# Nanobody substitutions against a Verrucomicrobiota response regulator

The target is a response regulator from Verrucomicrobiota, possibly a single domain of it.

Target sequence: MNKRKILVIDDEEGFTRLVKLNLEKTGRFEVKAENDALRCLQTARDFQPDLILLDIVMPGKDGGEVLAELQQDLALKDVPVIFLTATVTLKGVEAQGGFIRDMPFLAKPVDPKTLVRRIEEELEHSGR

Starting nanobody, numbered sequentially along the chain: QVQLVESGGGLVQPGGSLRLSCVASGFLDISYSINWFRQAPGKEREFVAGVSYLTDKTYYADSVKGRFTVSRDDAKNTVYLQMNSLKPEDTGVYYCKRSNFLTFEYLWGQGTQVTVSS

Structure prediction before any mutation:
Amino acid sequence: MNKRKILVIDDEEGFTRLVKLNLEKTGRFEVKAENDALRCLQTARDFQPDLILLDIVMPGKDGGEVLAELQQDLALKDVPVIFLTATVTLKGVEAQGGFIRDMPFLAKPVDPKTLVRRIEEELEHSGR
Amino acid sequence: QVQLVESGGGLVQPGGSLRLSCVASGFLDISYSINWFRQAPGKEREFVAGVSYLTDKTYYADSVKGRFTVSRDDAKNTVYLQMNSLKPEDTGVYYCKRSNFLTFEYLWGQGTQVTVSS
Repeated sequence: MNKRKILVIDDEEGFTRLVKLNLEKTGRFEVKAENDALRCLQTARDFQPDLILLDIVMPGKDGGEVLAELQQDLALKDVPVIFLTATVTLKGVEAQGGFIRDMPFLAKPVDPKTLVRRIEEELEHSGR
Repeated sequence: QVQLVESGGGLVQPGGSLRLSCVASGFLDISYSINWFRQAPGKEREFVAGVSYLTDKTYYADSVKGRFTVSRDDAKNTVYLQMNSLKPEDTGVYYCKRSNFLTFEYLWGQGTQVTVSS
């Protein structure tokens, strides 16, 4: 059985390395980390992920801008995306009534079991 | 309607300093970030430095770390880029970019020229 391909986009290198370690340890995922939001579209095209974990606040280009670029790409527009964000970010987003509250997301720090479960739920919902 | 206006560019000798300003005509709330980019002739724009209003974190390209500093003056809706120890490689047009993570919208300023030469 082929492992599911997960792309994690977050400028915090320590976080992406931990996510990669925890997900790959399950034996069910192949994980690619991208720490530079400005490279994320090309990395996604090259890697062809089954799901993307996407941070909101990153240098140069935020997660909302990255999501918009992914949604415009014919090969990537249907790849499920889960936002990863700090708890204070979630409260700020909800208070302002923004579009991001219509997307699945998880607060950081996230425990590995919760992360795996949410990834598998979103992959199942997308038929992947 | 928000507009971004950069200023503070100019001609400076290697080793010199400049302070760029990016002034927004509207309020900058927590949903925004301001990022500086630069573009040398014949090259693509490249990220230089930025700040998130949500987290107050600042970010720097490796080529400018230790030499450039981003700061905010919220009363003036202004983000500054303090550029020290300037090198000829820093020459280019410097743009500020405002991004909103709630709306996916972004705006570019017009740019300000920085020239570092002897």

All structures and binding changes here are computed predictions, not laboratory measurements.

## N35F/F104M

If N35F/F104M were made, would predicted binding suffer?

Result: No, it would improve greatly, and this variant becomes the working design. In CDR1, N35 hydrogen-bonds to the backbone of target G60; F35 gives up that bond and lies against target P59 and G60, a loop surface that plausibly suits a flat ring. In CDR3, the flexible M104 keeps phenylalanine's contacts with target G64 and L67 and adds A68 and R101. Neither substitution can be credited alone.

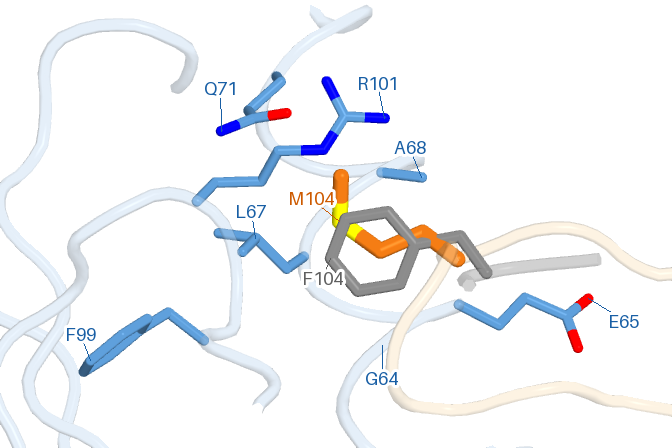
F104M near target G64, L67, A68 and R101, with the old side chain gray, the new one orange and target residues blue. These views use one predicted model apiece and draw its polar contacts as dashes; the text counts only contacts that most of the models share.

## I30S/F35N/M104F

Is this binder improved by I30S/F35N/M104F?

Result: It appears not; predicted binding worsens sharply. Serine in CDR1 loses I30's contacts with target G92 and Q96, and N35 finds no stable partner. F104 reaches target F83 but leaves A68. Elsewhere, binder F37 loses target L38, and binder F101 loses target D62, including a backbone hydrogen bond. Undoing both earlier substitutions may explain much of the drop.

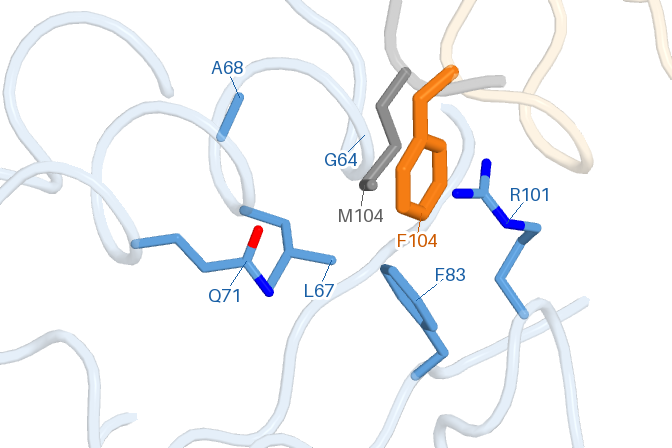
M104F among target G64, L67, A68, F83 and R101.

## F35D

True or false: F35D strengthens predicted binding.

Result: False; it gets far weaker, and no reliable binding pose emerges. Aspartate replaces the ring on target P59 and G60 with a small charged group, which probably covers the loop poorly and may be repelled by target D62.

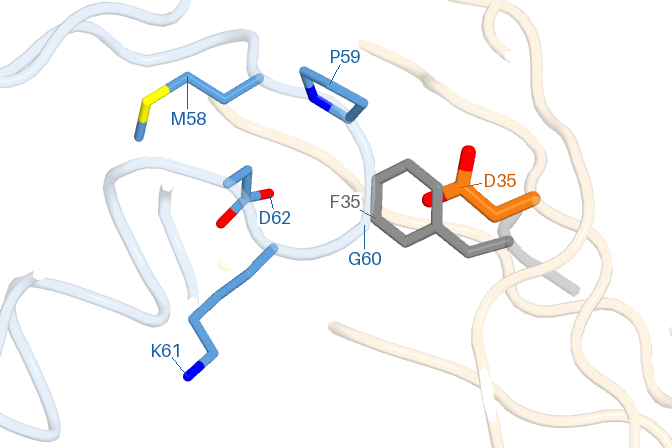
F35D beside the target loop from M58 to D62.

## F35L

Could you please tell me whether F35L improves predicted affinity?

Result: No, it drops steeply, and the nanobody cannot be placed with confidence. Leucine is hydrophobic but branched, so the fit to target P59 and G60 seems to depend on phenylalanine's size and flatness too.

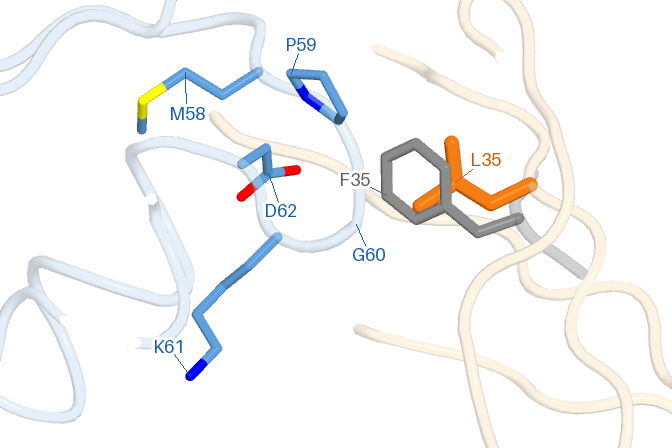
F35L near target P59 and G60.

## F101H

Could you check whether F101H gives the target a stronger predicted partner?

Result: No, an equivalent one, and F101 stays. This CDR3 phenylalanine touches target I56, D62 and V93; the more polar histidine touches I56 and V57. The pose shifts, breaking contacts from binder I30, F35 and F37, while binder M104 reaches target F83 and binder Y106 hydrogen-bonds to target D62. Gains and losses may cancel.

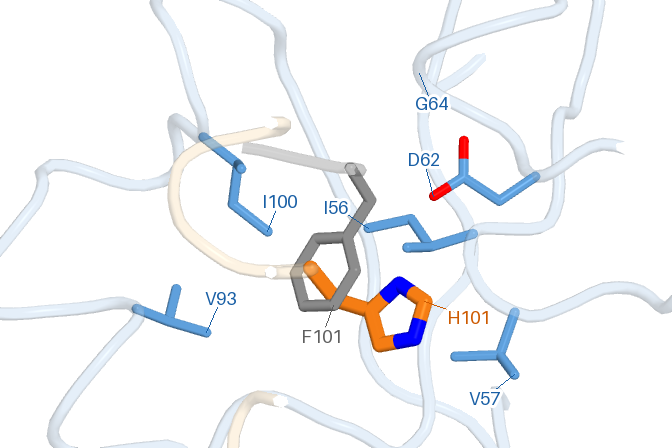
F101H among target I56, V57, D62 and V93.

## I30V/S52V/N100S

Is the I30V/S52V/N100S variant predicted to bind more strongly than the working design?

Result: No, about equally, and it is set aside. The shorter V30 loses target G92 and Q96, while V52 in CDR2 rests against target V57, which serine only grazed. Binder position 100 just brushes target D62 either way, and binder M104 gains target F99. Hydrophobic contact seems simply to be redistributed.

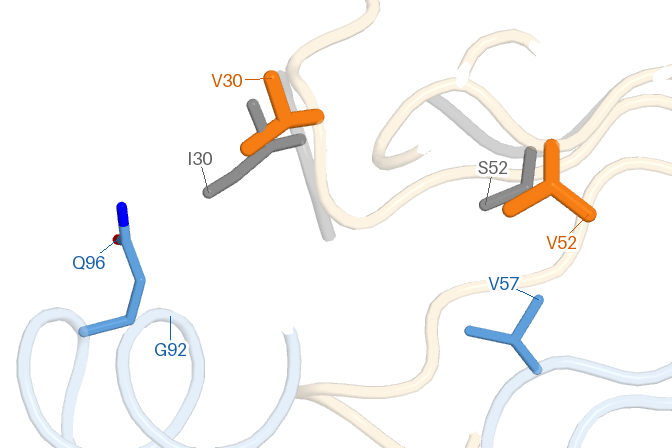
I30V and S52V with target V57, G92 and Q96.

## F35T

If F35T were made, would predicted binding suffer?

Result: Yes, severely, leaving no dependable pose. Threonine is short and partly polar, and like aspartate and leucine it probably cannot reproduce the ring's coverage of target P59 and G60.

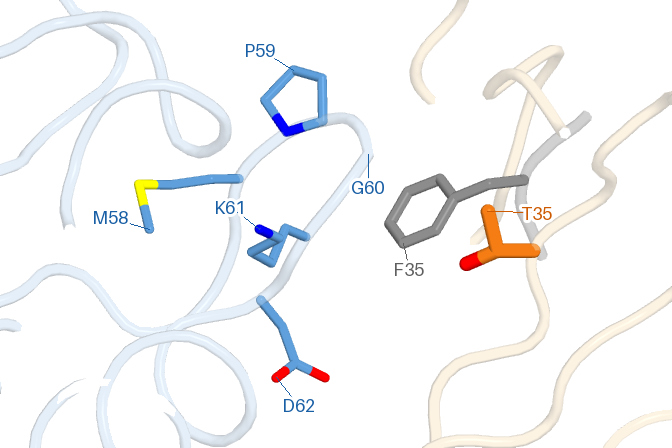
F35T next to target P59, G60 and K61.

## K97G

Is this binder improved by K97G?

Result: It appears not; predicted binding worsens greatly, with no convincing pose. K97 in CDR3 hydrogen-bonds to the backbone of target G60 and forms a salt bridge with target E65. Glycine has no side chain to do either, which suggests that this lysine is an anchor.

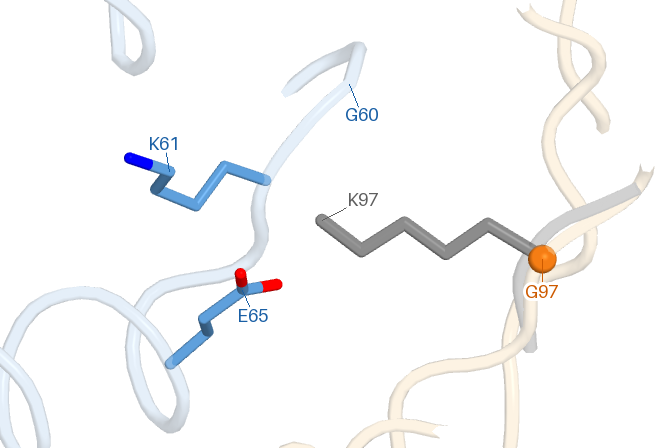
K97G, overlaid on the earlier design's pose, with target G60, K61 and E65.

## Y32S

True or false: Y32S strengthens predicted binding.

Result: True, it improves, and Y32S joins the working design. Neither tyrosine nor serine at this CDR1 position holds a lasting contact with the target, although binder S99 gains a hydrogen bond to target D62. The effect looks indirect: removing a bulky ring may let the binder's loops settle differently.

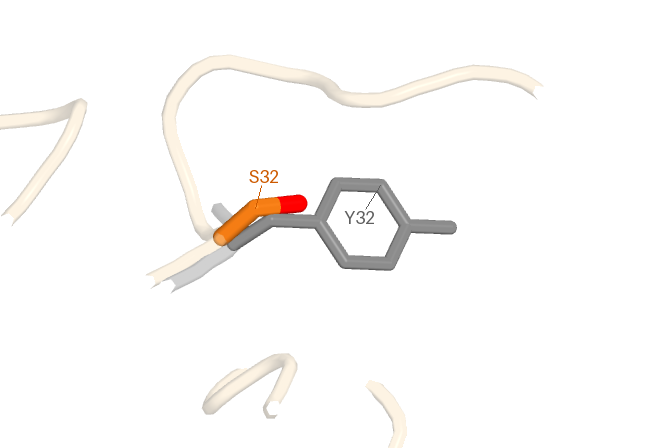
Y32S, with no target residue near enough to draw.

## S31T/K97R/L102A

I'd be obliged to know whether S31T/K97R/L102A improves predicted affinity.

Result: No, it falls sharply, and the pose becomes uncertain. Binder S31 only skimmed target Q96, whereas L102 in CDR3 leaned on target I100, which alanine may be too short to reach. Arginine keeps K97's charge, but its broader tip may fit poorly between target G60 and E65. The causes cannot be separated.

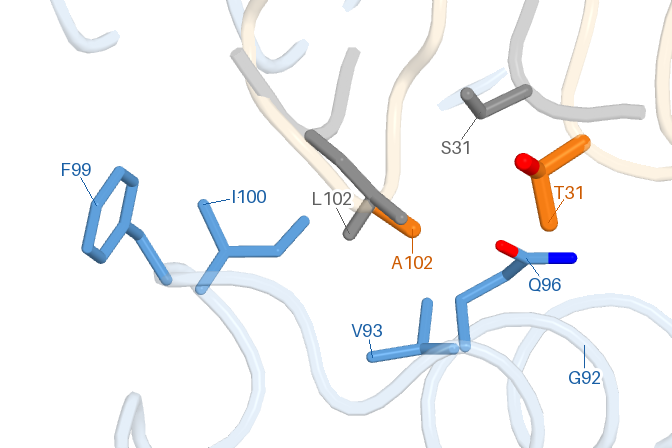
L102A and S31T near target V93, Q96 and I100.

## T55P/K97L

If you have time, could you check whether T55P/K97L makes a stronger predicted partner?

Result: No, a much weaker one, without a credible pose. T55 in CDR2 had only glancing contact with target V57 and T89, though proline could distort its loop. Leucine cannot make K97's bonds to target G60 and E65, and since K97G alone is so damaging, that loss could suffice.

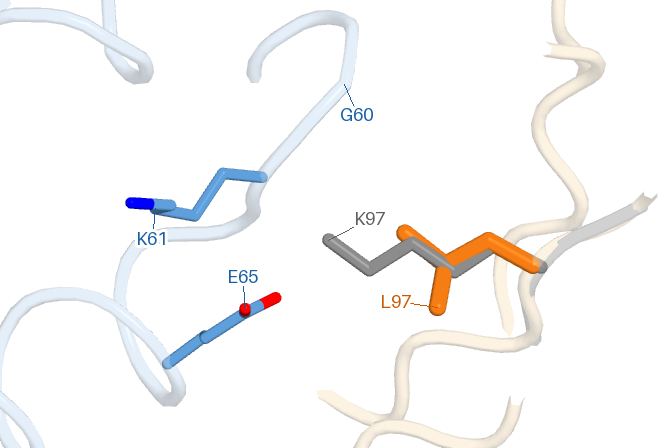
K97L, superimposed on the earlier design's pose, beside target G60, K61 and E65.

## T55W/M104H/Y106R

Is the T55W/M104H/Y106R variant a stronger predicted binder than the working design?

Result: No, far weaker, and no pose is trustworthy. Tryptophan adds bulk at the interface's edge, and histidine brings polarity where M104 met target G64, L67 and A68. Arginine might pair with target E65, but it removes the Y106 ring that lay there. Any of these could be responsible.

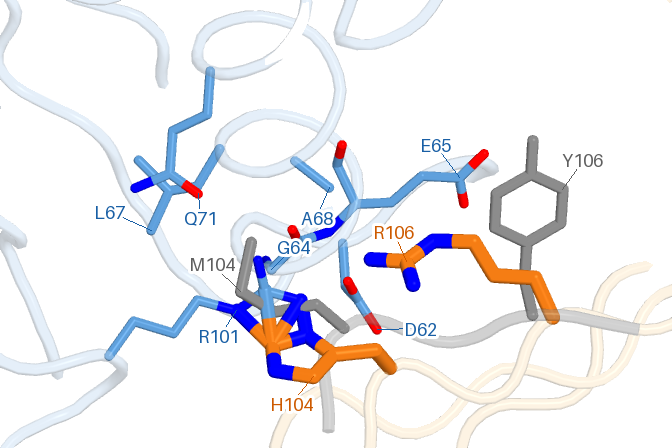
M104H and Y106R near target G64, E65, L67 and A68.

## S99G

If S99G were made, would predicted binding suffer?

Result: No, it would hold steady, and the working design is unchanged. This CDR3 serine hydrogen-bonds to target D62, which glycine hardly reaches. The bond therefore seems dispensable, and is unlikely to explain the benefit of Y32S.

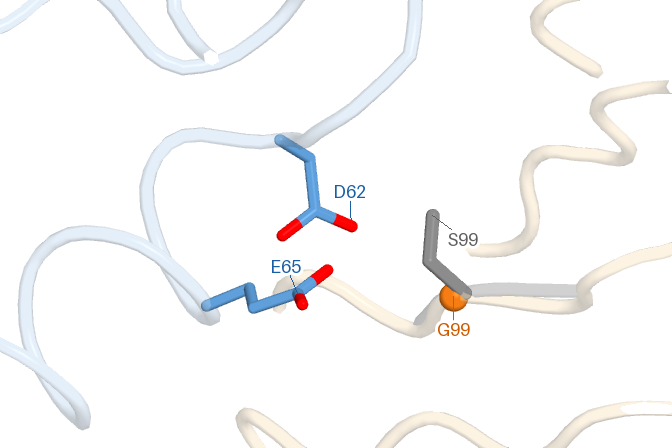
S99G beside target D62 and E65.

## S52T/S99G/L102I

Is this binder improved by S52T/S99G/L102I?

Result: It appears so; predicted binding strengthens, and all three substitutions enter the working design. T52, with its extra methyl group, settles against target V57. I102 contacts target V93 and Q96 where leucine met I100, and G99 again gives up serine's hydrogen bond.

Binder Y106 now hydrogen-bonds to target D62 and lies against D62 and G64. Meanwhile binder I30 loses target Q96, binder M104 loses target L67, and binder F101 loses its backbone bond to D62. Since S99G alone is neutral, the gain probably involves the other substitutions, perhaps in concert with it.

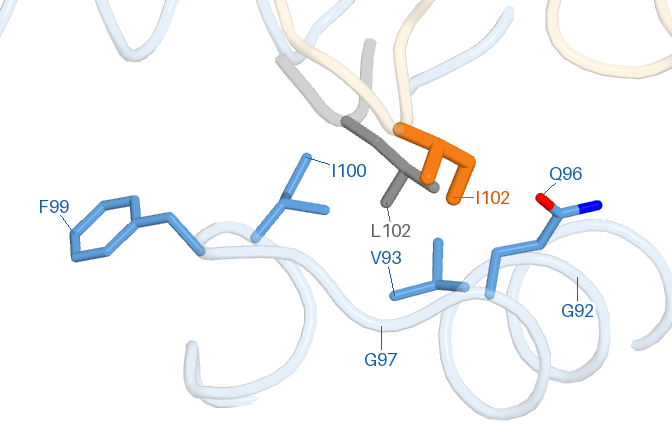
L102I among target V93, Q96, F99 and I100.

## M104F/Y106F

True or false: M104F/Y106F strengthens predicted binding.

Result: False; it gets much weaker. F104 keeps target G64 and F99 and adds F83 and I100, but loses A68. Lacking tyrosine's hydroxyl, F106 only rests on target E65, having lost contact with D62 and G64 and the hydrogen bonds to D62 and the E65 backbone. New hydrophobic contacts, including binder F47 with target L38 and binder F101 with target V57, apparently cannot compensate. Either substitution may contribute.

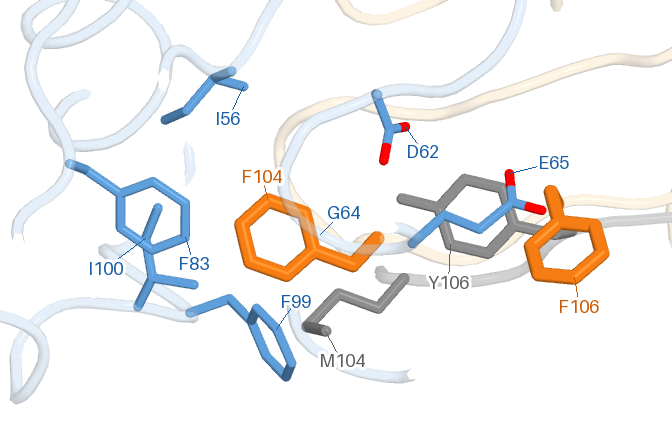
M104F and Y106F with target D62, G64, E65, F83 and F99.

## F35Y/G99Y/Y106D

Would you kindly tell me whether F35Y/G99Y/Y106D improves predicted affinity?

Result: No, it drops heavily, and no well-defined pose remains. Y35 adds a hydroxyl to the ring on target P59 and G60, and Y99 adds bulk near target D62. D106 replaces a hydrogen-bonding ring with a negative charge beside target D62 and E65. Repulsion and crowding are both plausible, but neither is isolated.

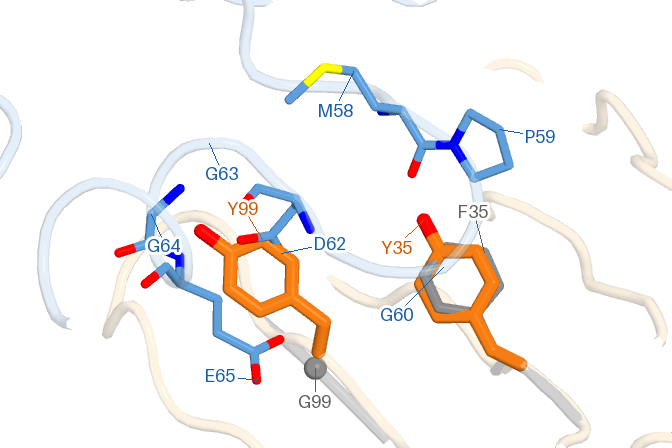
F35Y and G99Y, laid onto the earlier design's pose, near target P59, G60 and D62.

## What the target wants from a binder

The best design overall carries Y32S/N35F/S52T/S99G/L102I/F104M. It has a confidently modelled interface and is predicted to bind far better than the starting nanobody.

Final sequence: QVQLVESGGGLVQPGGSLRLSCVASGFLDISSSIFWFRQAPGKEREFVAGVTYLTDKTYYADSVKGRFTVSRDDAKNTVYLQMNSLKPEDTGVYYCKRGNFITMEYLWGQGTQVTVSS

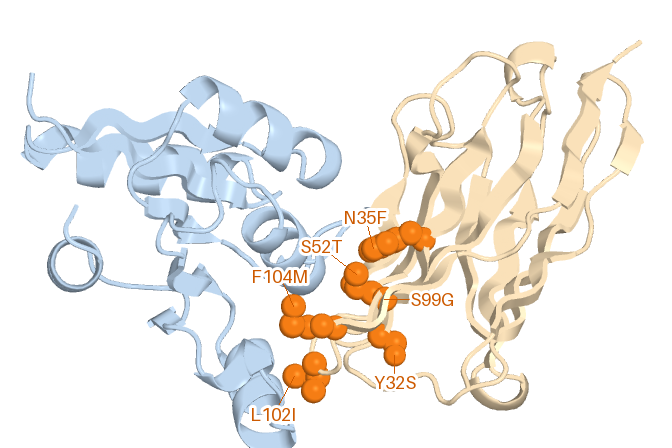
The final complex, with the target pale blue, the binder pale orange and side chains that differ from the start as orange spheres.

The predictions favor aromatic coverage of the target's P59 and G60 loop. Binder F35 is the best-supported choice, with F37 and F47 from the framework and Y59 from CDR2 alongside it. Beside the target's acidic D62 and E65, they favor lysine at binder position 97, linking E65 and the G60 backbone, and tyrosine at 106, offering both a ring and hydrogen bonds.

Toward the target's helices, they favor hydrophobic side chains: methionine at 104 against G64, A68 and F99, isoleucine at 102 against V93 and Q96, and L54 against V88 and T89. Binder position 101, on target I56, accepts phenylalanine or histidine. Serine is preferred to tyrosine at 32, serine or glycine serves at 99, and threonine at 52 meets target V57. The support for T52, I102, M104 and Y106 comes only from combined substitutions.

The predictions most clearly discourage replacing F35 with aspartate, leucine or threonine, and removing the K97 side chain. Less certainly, they argue against other replacements for K97, rings at 104, and charged residues or loss of the hydroxyl at 106.